User: The target is nitrogen regulatory protein P-II: MNEEPNVLITAFIKPNMEGHVVKALHDLPEFPGFTIDRIRGQGRGRGAGGQFHATEYNFSYQEHLQMQIVCREAISGEICSRIARAAWTGSKGDGIIFTQVVKNFLRIRTDGKQGGAPE

The starting nanobody, with both chains numbered sequentially, is: QVQLVESGGGLVQPGGSLRLSCAASGFTLSDYVMGWFRQDPGKEREFVAALNADPGNAAYADSVKGRFTISRDNAKNTLYLQMNNPKPEDTAVYYCARIEPYRGSSLVEAADYWGQGTQVTVSS

The predicted pose of the binder on its target:
Amino acid sequence: MNEEPNVLITAFIKPNMEGHVVKALHDLPEFPGFTIDRIRGQGRGRGAGGQFHATEYNFSYQEHLQMQIVCREAISGEICSRIARAAWTGSKGDGIIFTQVVKNFLRIRTDGKQGGAPE
Amino acid sequence: QVQLVESGGGLVQPGGSLRLSCAASGFTLSDYVMGWFRQDPGKEREFVAALNADPGNAAYADSVKGRFTISRDNAKNTLYLQMNNPKPEDTAVYYCARIEPYRGSSLVEAADYWGQGTQVTVSS
Repeated sequence: MNEEPNVLITAFIKPNMEGHVVKALHDLPEFPGFTIDRIRGQGRGRGAGGQFHATEYNFSYQEHLQMQIVCREAISGEICSRIARAAWTGSKGDGIIFTQVVKNFLRIRTDGKQGGAPE
Repeated sequence: QVQLVESGGGLVQPGGSLRLSCAASGFTLSDYVMGWFRQDPGKEREFVAALNADPGNAAYADSVKGRFTISRDNAKNTLYLQMNNPKPEDTAVYYCARIEPYRGSSLVEAADYWGQGTQVTVSS
């Protein structure tokens, strides 16, 4: 085994915590970069007594930011720790972080020869 | 070295006030979630309050909401717990802790460094 796997980190965070999370990640000496997407979702079981209130107006969606980072496994723990610290408010809806193994990784700009790795 | 040193404990009467301090060294306090915990004799440590880098993001145990306030002074690298209107059941050793939320599912499990504790006694 000559290389450790690449990891995809996915974090759902509150939008108002974006600046704190981005700052915490930029303080890393060799940060691989990230992508952010605005996501919306609807929770299960809303309304008084657990009943679903389908009325004449539209349902509300909860906004979060989806942040994704591809990195080597060796630094993924530190990245996850920084996101968790920066995104924490102590209230419901602080979000989640999870990781997945990345089977293959290719930088599109390179010609496919050796020397490429996630930055 | 990471160190947390609590001070400011002592005897207080119900309806009075007391302010606990936690001087941090070896790290920048505002980069972490910081917390106050307390322990009654013969019982497990319990969460009291926590604060992150954003001053508006404090969390409190239900038993202290509205009476205790957590805060920090970044220039002094010091965390505070203002205890107003204390009750006899608030009698405990109070601990300052640095919290790493990714370490565990509860704030106690997530704490990676603890202070020595400071005794608070509320007379009945």

Model: All structures and outcomes here are computed predictions rather than measurements.

User: What does Ser106Asp do to the binder in the first trial?

Model: Predicted affinity rises, and the variant becomes the parent, the design that further replacements build on. Neither serine nor aspartate at this CDR3 position keeps a lasting contact with the target, so the contacts don't explain the gain.

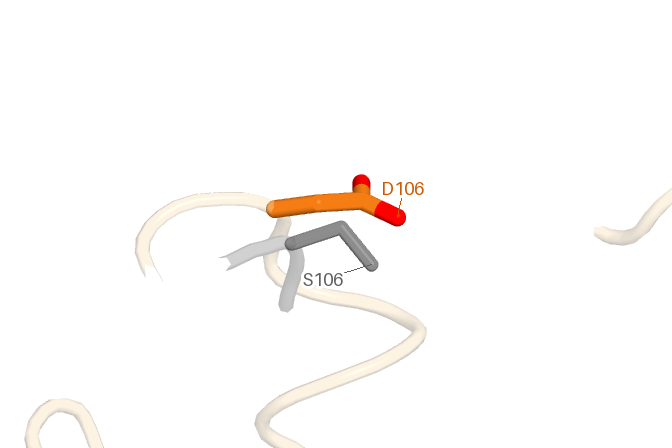
Ser106Asp, with no target residue near enough to draw; close-ups show the old side chain gray, the new one orange and target residues blue. Throughout, dashed lines are the polar contacts of just the one model drawn; the text goes by what most predictions agree on, which may be fewer bonds.

User: What about Asp54Thr+Ala58Thr in CDR2?

Model: The pair ranks higher, and both are kept. Asp54 only grazes the target's His20, whereas Thr54 packs against it and forms a hydrogen bond, as suits a side chain with both a methyl and a hydroxyl. Position 58 goes from no stable contact to brushing the target's Trp88, Thr89 and Gly90. Either replacement, or both, could account for the gain.

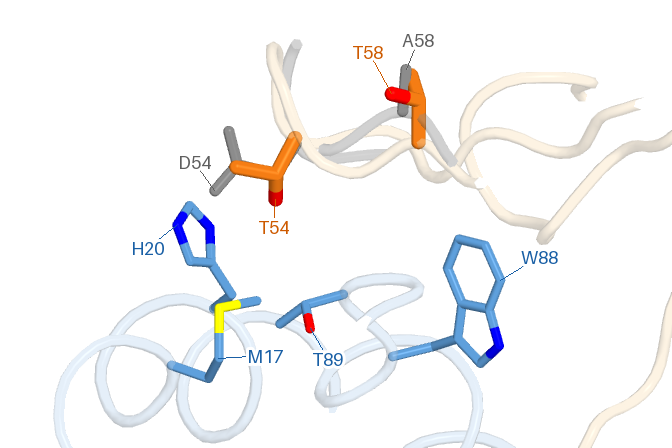
Asp54Thr+Ala58Thr, with target residues Met17, His20, Trp88 and Thr89.

User: And Tyr102His in CDR3?

Model: Predicted affinity falls sharply, so tyrosine stays. It rests against Cys80 and Ser81 on a target helix. Histidine adds a hydrogen bond to Ser81 but loses Cys80, suggesting that the larger ring's packing is worth more than the new bond.

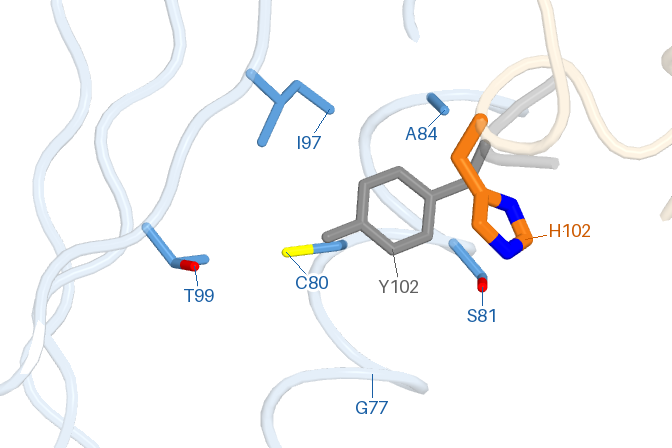
Tyr102His, with target residues Gly77, Cys80, Ser81, Ala84, Ile97 and Thr99.

User: How does Leu29Phe in CDR1 fare?

Model: It ranks higher and is carried forward. Neither residue steadily touches the target. The aromatic ring might support the loop from within, but the contacts offer no explanation.

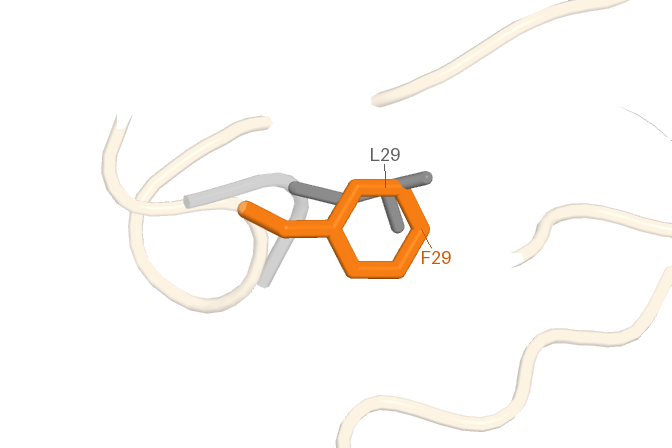
Leu29Phe, with no target residue close enough to show.

User: What happens with Glu100Asp in CDR3?

Model: Predicted affinity is about level, and the parent keeps glutamate. The shorter aspartate still packs against the target's Arg85, but exchanges the salt bridge to it for a hydrogen bond to nearby Ser81. The salt bridge therefore seems replaceable.

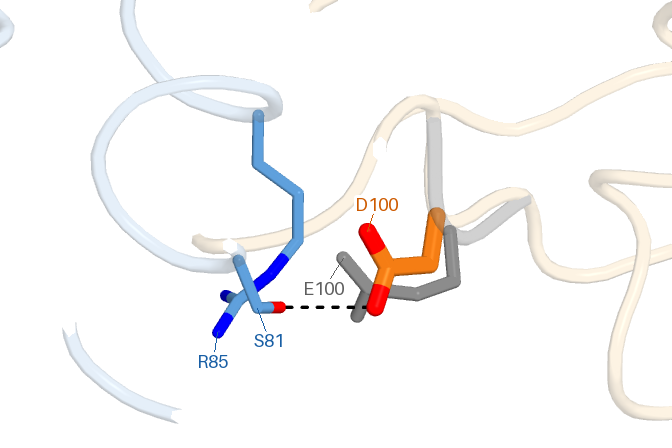
Glu100Asp, with target residues Ser81 and Arg85.

User: And Tyr32Trp in CDR1?

Model: The rank hardly moves, so tyrosine remains. Both rings lie against the target's Arg85, and the extra bulk brings no apparent benefit. Meanwhile, the binder's Glu100 stops packing against that arginine and gains a hydrogen bond to the target's Ser81.

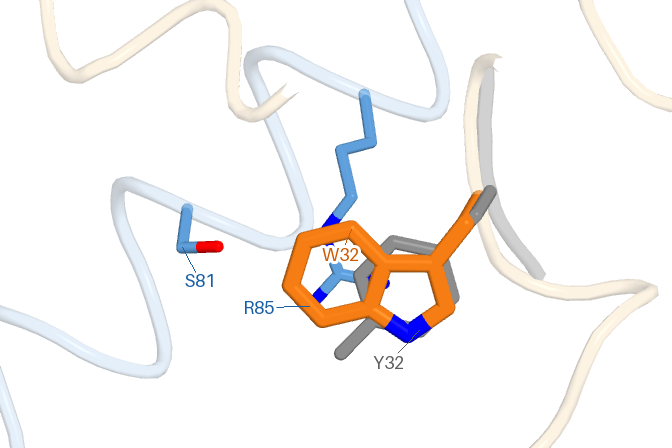
Tyr32Trp, with target residues Ser81 and Arg85.

User: What does Leu51Trp in CDR2 do?

Model: It ranks far lower and is dropped. Leucine lightly touches the target's Trp88, while tryptophan finds no lasting contact. Two other contacts present in the parent also disappear: a backbone-to-backbone hydrogen bond from binder Thr58 to target Thr89, and the packing of binder Ala59 against Trp88. The bulky ring probably distorts this stretch of CDR2.

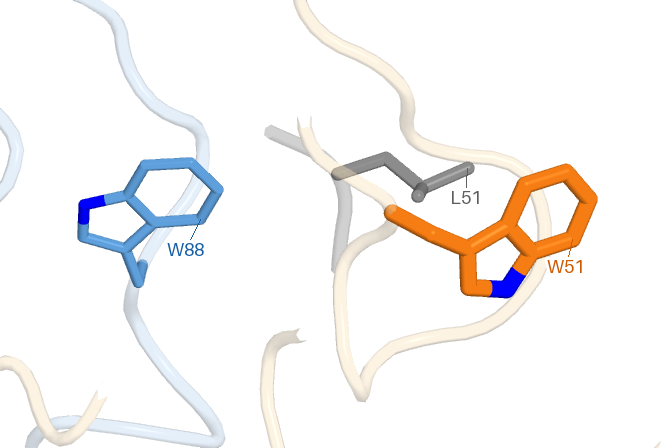
Leu51Trp, with target residue Trp88.

User: How about Glu100Asp+Val108Leu, both in CDR3?

Model: Predicted affinity is essentially unchanged, and neither is adopted. Asp100 again stays against the target's Arg85 while trading the salt bridge for a hydrogen bond to Ser81. Neither valine nor leucine at 108 engages the target. The binder's neighbouring Leu107 now packs against target Trp88, with no net benefit.

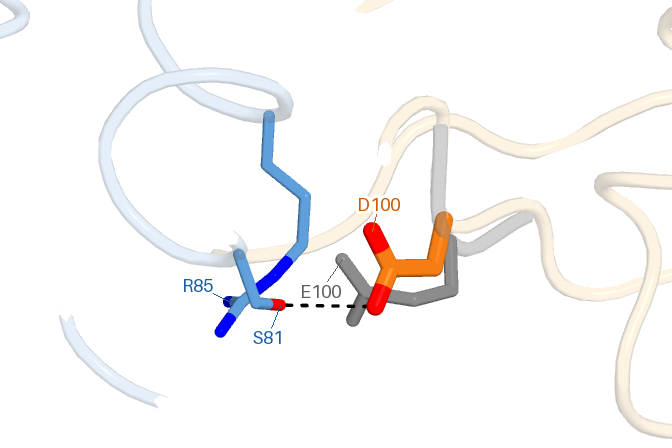
Glu100Asp, with target residues Ser81 and Arg85.

User: What about Tyr32Gly in CDR1?

Model: Predicted affinity falls steeply, and the parent stands. Glycine has no side chain to take over the ring's packing against target Arg85. The binder also loses Asp31's backbone hydrogen bond to Arg85 and Thr58's to target Thr89. Binder Val33 picks up contact with the arginine, but that apparently cannot compensate.

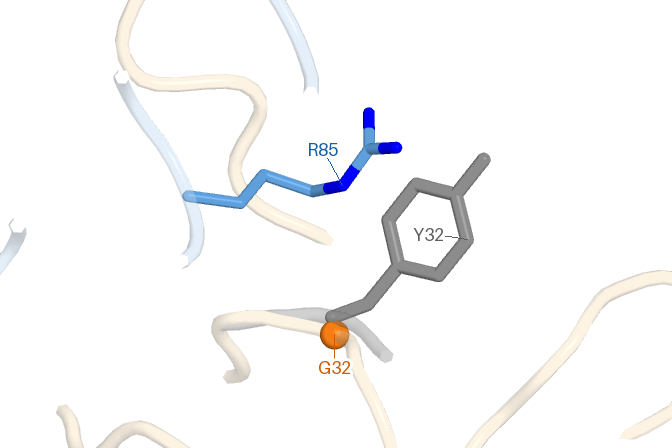
Tyr32Gly, with target residue Arg85.

User: And Tyr32Phe?

Model: It ranks about even with the parent, which keeps tyrosine. Phenylalanine likewise lies against the target's Arg85. Taken with the tryptophan and glycine trials, this suggests that a ring beside the arginine matters and the hydroxyl adds little.

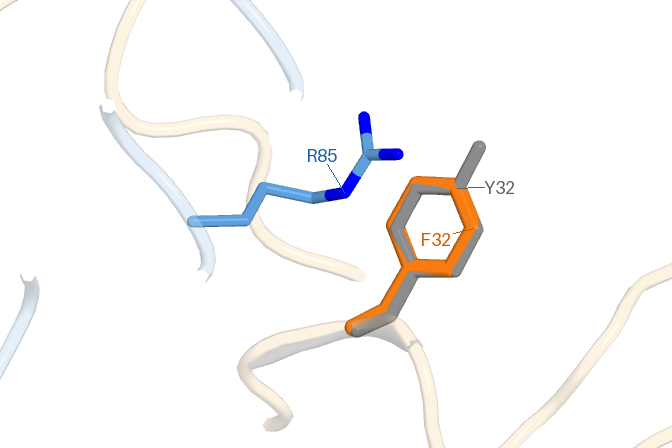
Tyr32Phe, with target residue Arg85.

User: How does Asn52Arg+Ala59Thr in CDR2 fare?

Model: The pair ranks lower and is set aside. Asn52 packs against the target's Trp88 and hydrogen-bonds to the backbone of Arg85 and Trp88. Arginine keeps both Trp88 contacts, bonds to the backbone of Ala86 instead of Arg85, and reaches target His20. Thr59, like alanine, rests against target Trp88 and Gly90, but the binder's Thr58 loses its backbone bond to Thr89. Added bulk may shift the loop, though neither replacement can be singled out.

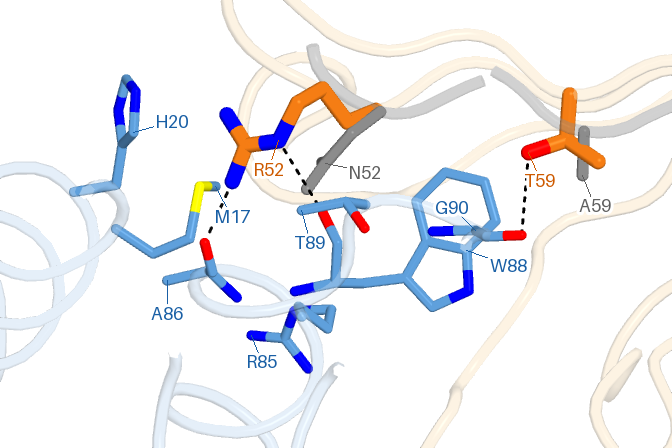
Asn52Arg+Ala59Thr, with target residues Met17, His20, Arg85, Ala86, Trp88, Thr89 and Gly90.

User: What happens with Pro101Asp in CDR3?

Model: There is a large fall in predicted affinity, so proline stays. In the parent it nestles against the target's Ala84, Arg85 and Trp88. The variant cannot be placed reliably on the target, leaving its contacts unknown. A plausible reason is that aspartate puts a charge into a snug, largely nonpolar spot while removing proline's stiffening of the loop.

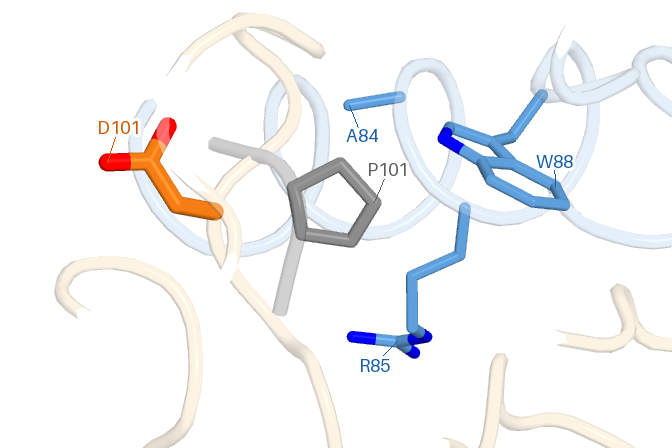
Pro101Asp laid onto the parent's pose, with target residues Ala84, Arg85 and Trp88.

User: And Thr58Gln in CDR2?

Model: The rank holds about steady, and threonine is retained. Both residues form the same backbone-to-backbone hydrogen bond with the target's Thr89. That bond involves no side chain, which probably explains the tolerance.

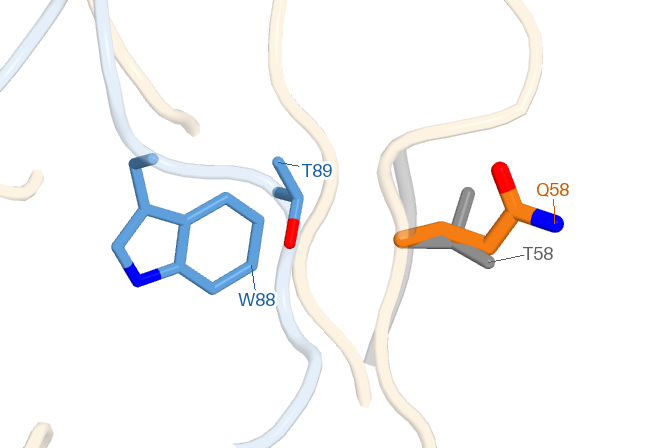
Thr58Gln, with target residues Trp88 and Thr89.

User: What about Ala50Lys+Leu107Val, in CDR2 and CDR3 respectively?

Model: This variant ranks much lower, and neither replacement is kept. In the parent, Ala50 sits against the target's Trp88 and Leu107 just skims it. The variant's position on the target is too uncertain to assign contacts. A long, charged lysine may not fit where alanine's methyl meets the ring, but the trial does not separate its effect from valine's.

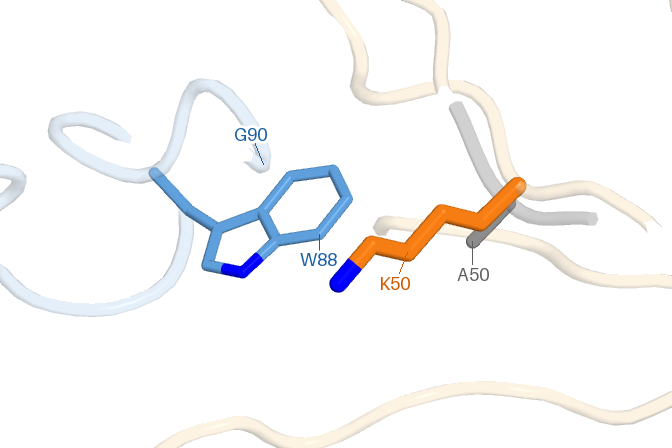
Ala50Lys, with target residues Trp88 and Gly90.

User: What does Asn52Tyr in CDR2 do?

Model: Predicted affinity falls a long way, so asparagine remains. Tyrosine packs against the target's Arg85, Ala86 and Trp88 but makes neither of asparagine's hydrogen bonds to the target backbone. The binder's Thr54 also stops packing against target His20, and Thr58 loses its bond to target Thr89. A compact polar side chain seems to fit best here, consistent with the arginine trial.

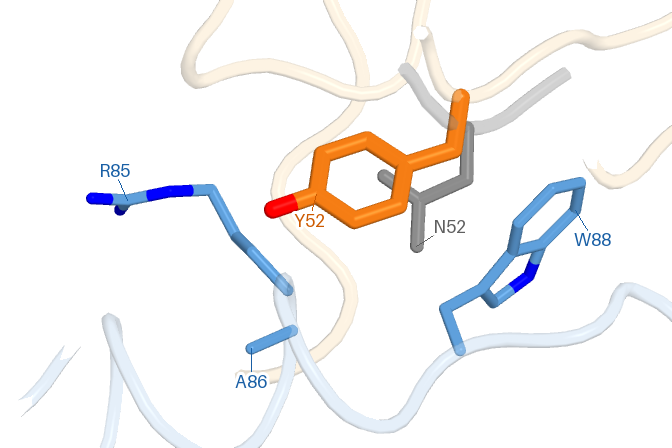
Asn52Tyr, with target residues Arg85, Ala86 and Trp88.

User: Which design ranks highest overall?

Model: The one carrying Leu29Phe+Asp54Thr+Ala58Thr+Ser106Asp ranks far above the start and has a confidently predicted interface. Its sequence is: QVQLVESGGGLVQPGGSLRLSCAASGFTFSDYVMGWFRQDPGKEREFVAALNATPGNTAYADSVKGRFTISRDNAKNTLYLQMNNPKPEDTAVYYCARIEPYRGSDLVEAADYWGQGTQVTVSS

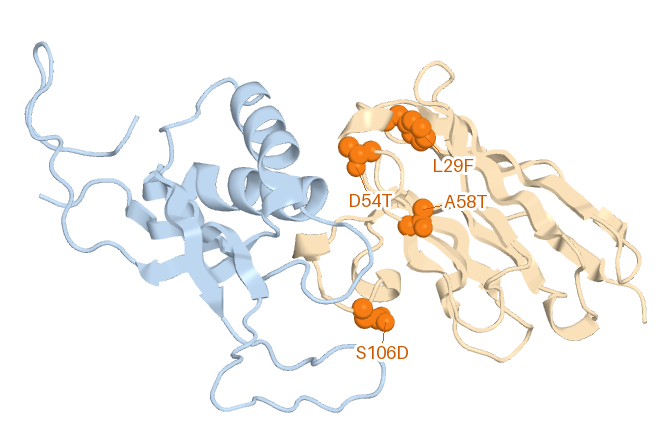
The whole final complex, with the target pale blue, the binder pale orange and side chains that differ from the start as orange spheres.

User: What does this target want from a binder?

Model: The predictions favor a close fit around the target's Arg85 and Trp88. Against Arg85, that means an aromatic ring at binder position 32 and either glutamate or aspartate at 100. Against Trp88, it means the binder's small nonpolar Val33, Ala50 and Ala59, with Pro101 spanning both target residues and Asn52 hydrogen-bonding to their backbone.

Around this core, the favored binder sets Tyr102 against target Cys80, Ser81 and Ile97, and Thr54 against target His20. Position 58, as threonine or glutamine, bonds through its backbone to target Thr89. The binder's Phe29 and Asp106 are also favored, though they make no steady target contact.

The predictions argue against bulky rings at binder positions 51 and 52, glycine at 32, aspartate at 101 and histidine at 102. Lysine at 50 and arginine at 52 are suspect too, though each appears only in a pair. Several lower-ranking variants lose the backbone bond to target Thr89, so preserving the shape of CDR2 looks more useful than adding bulk to it.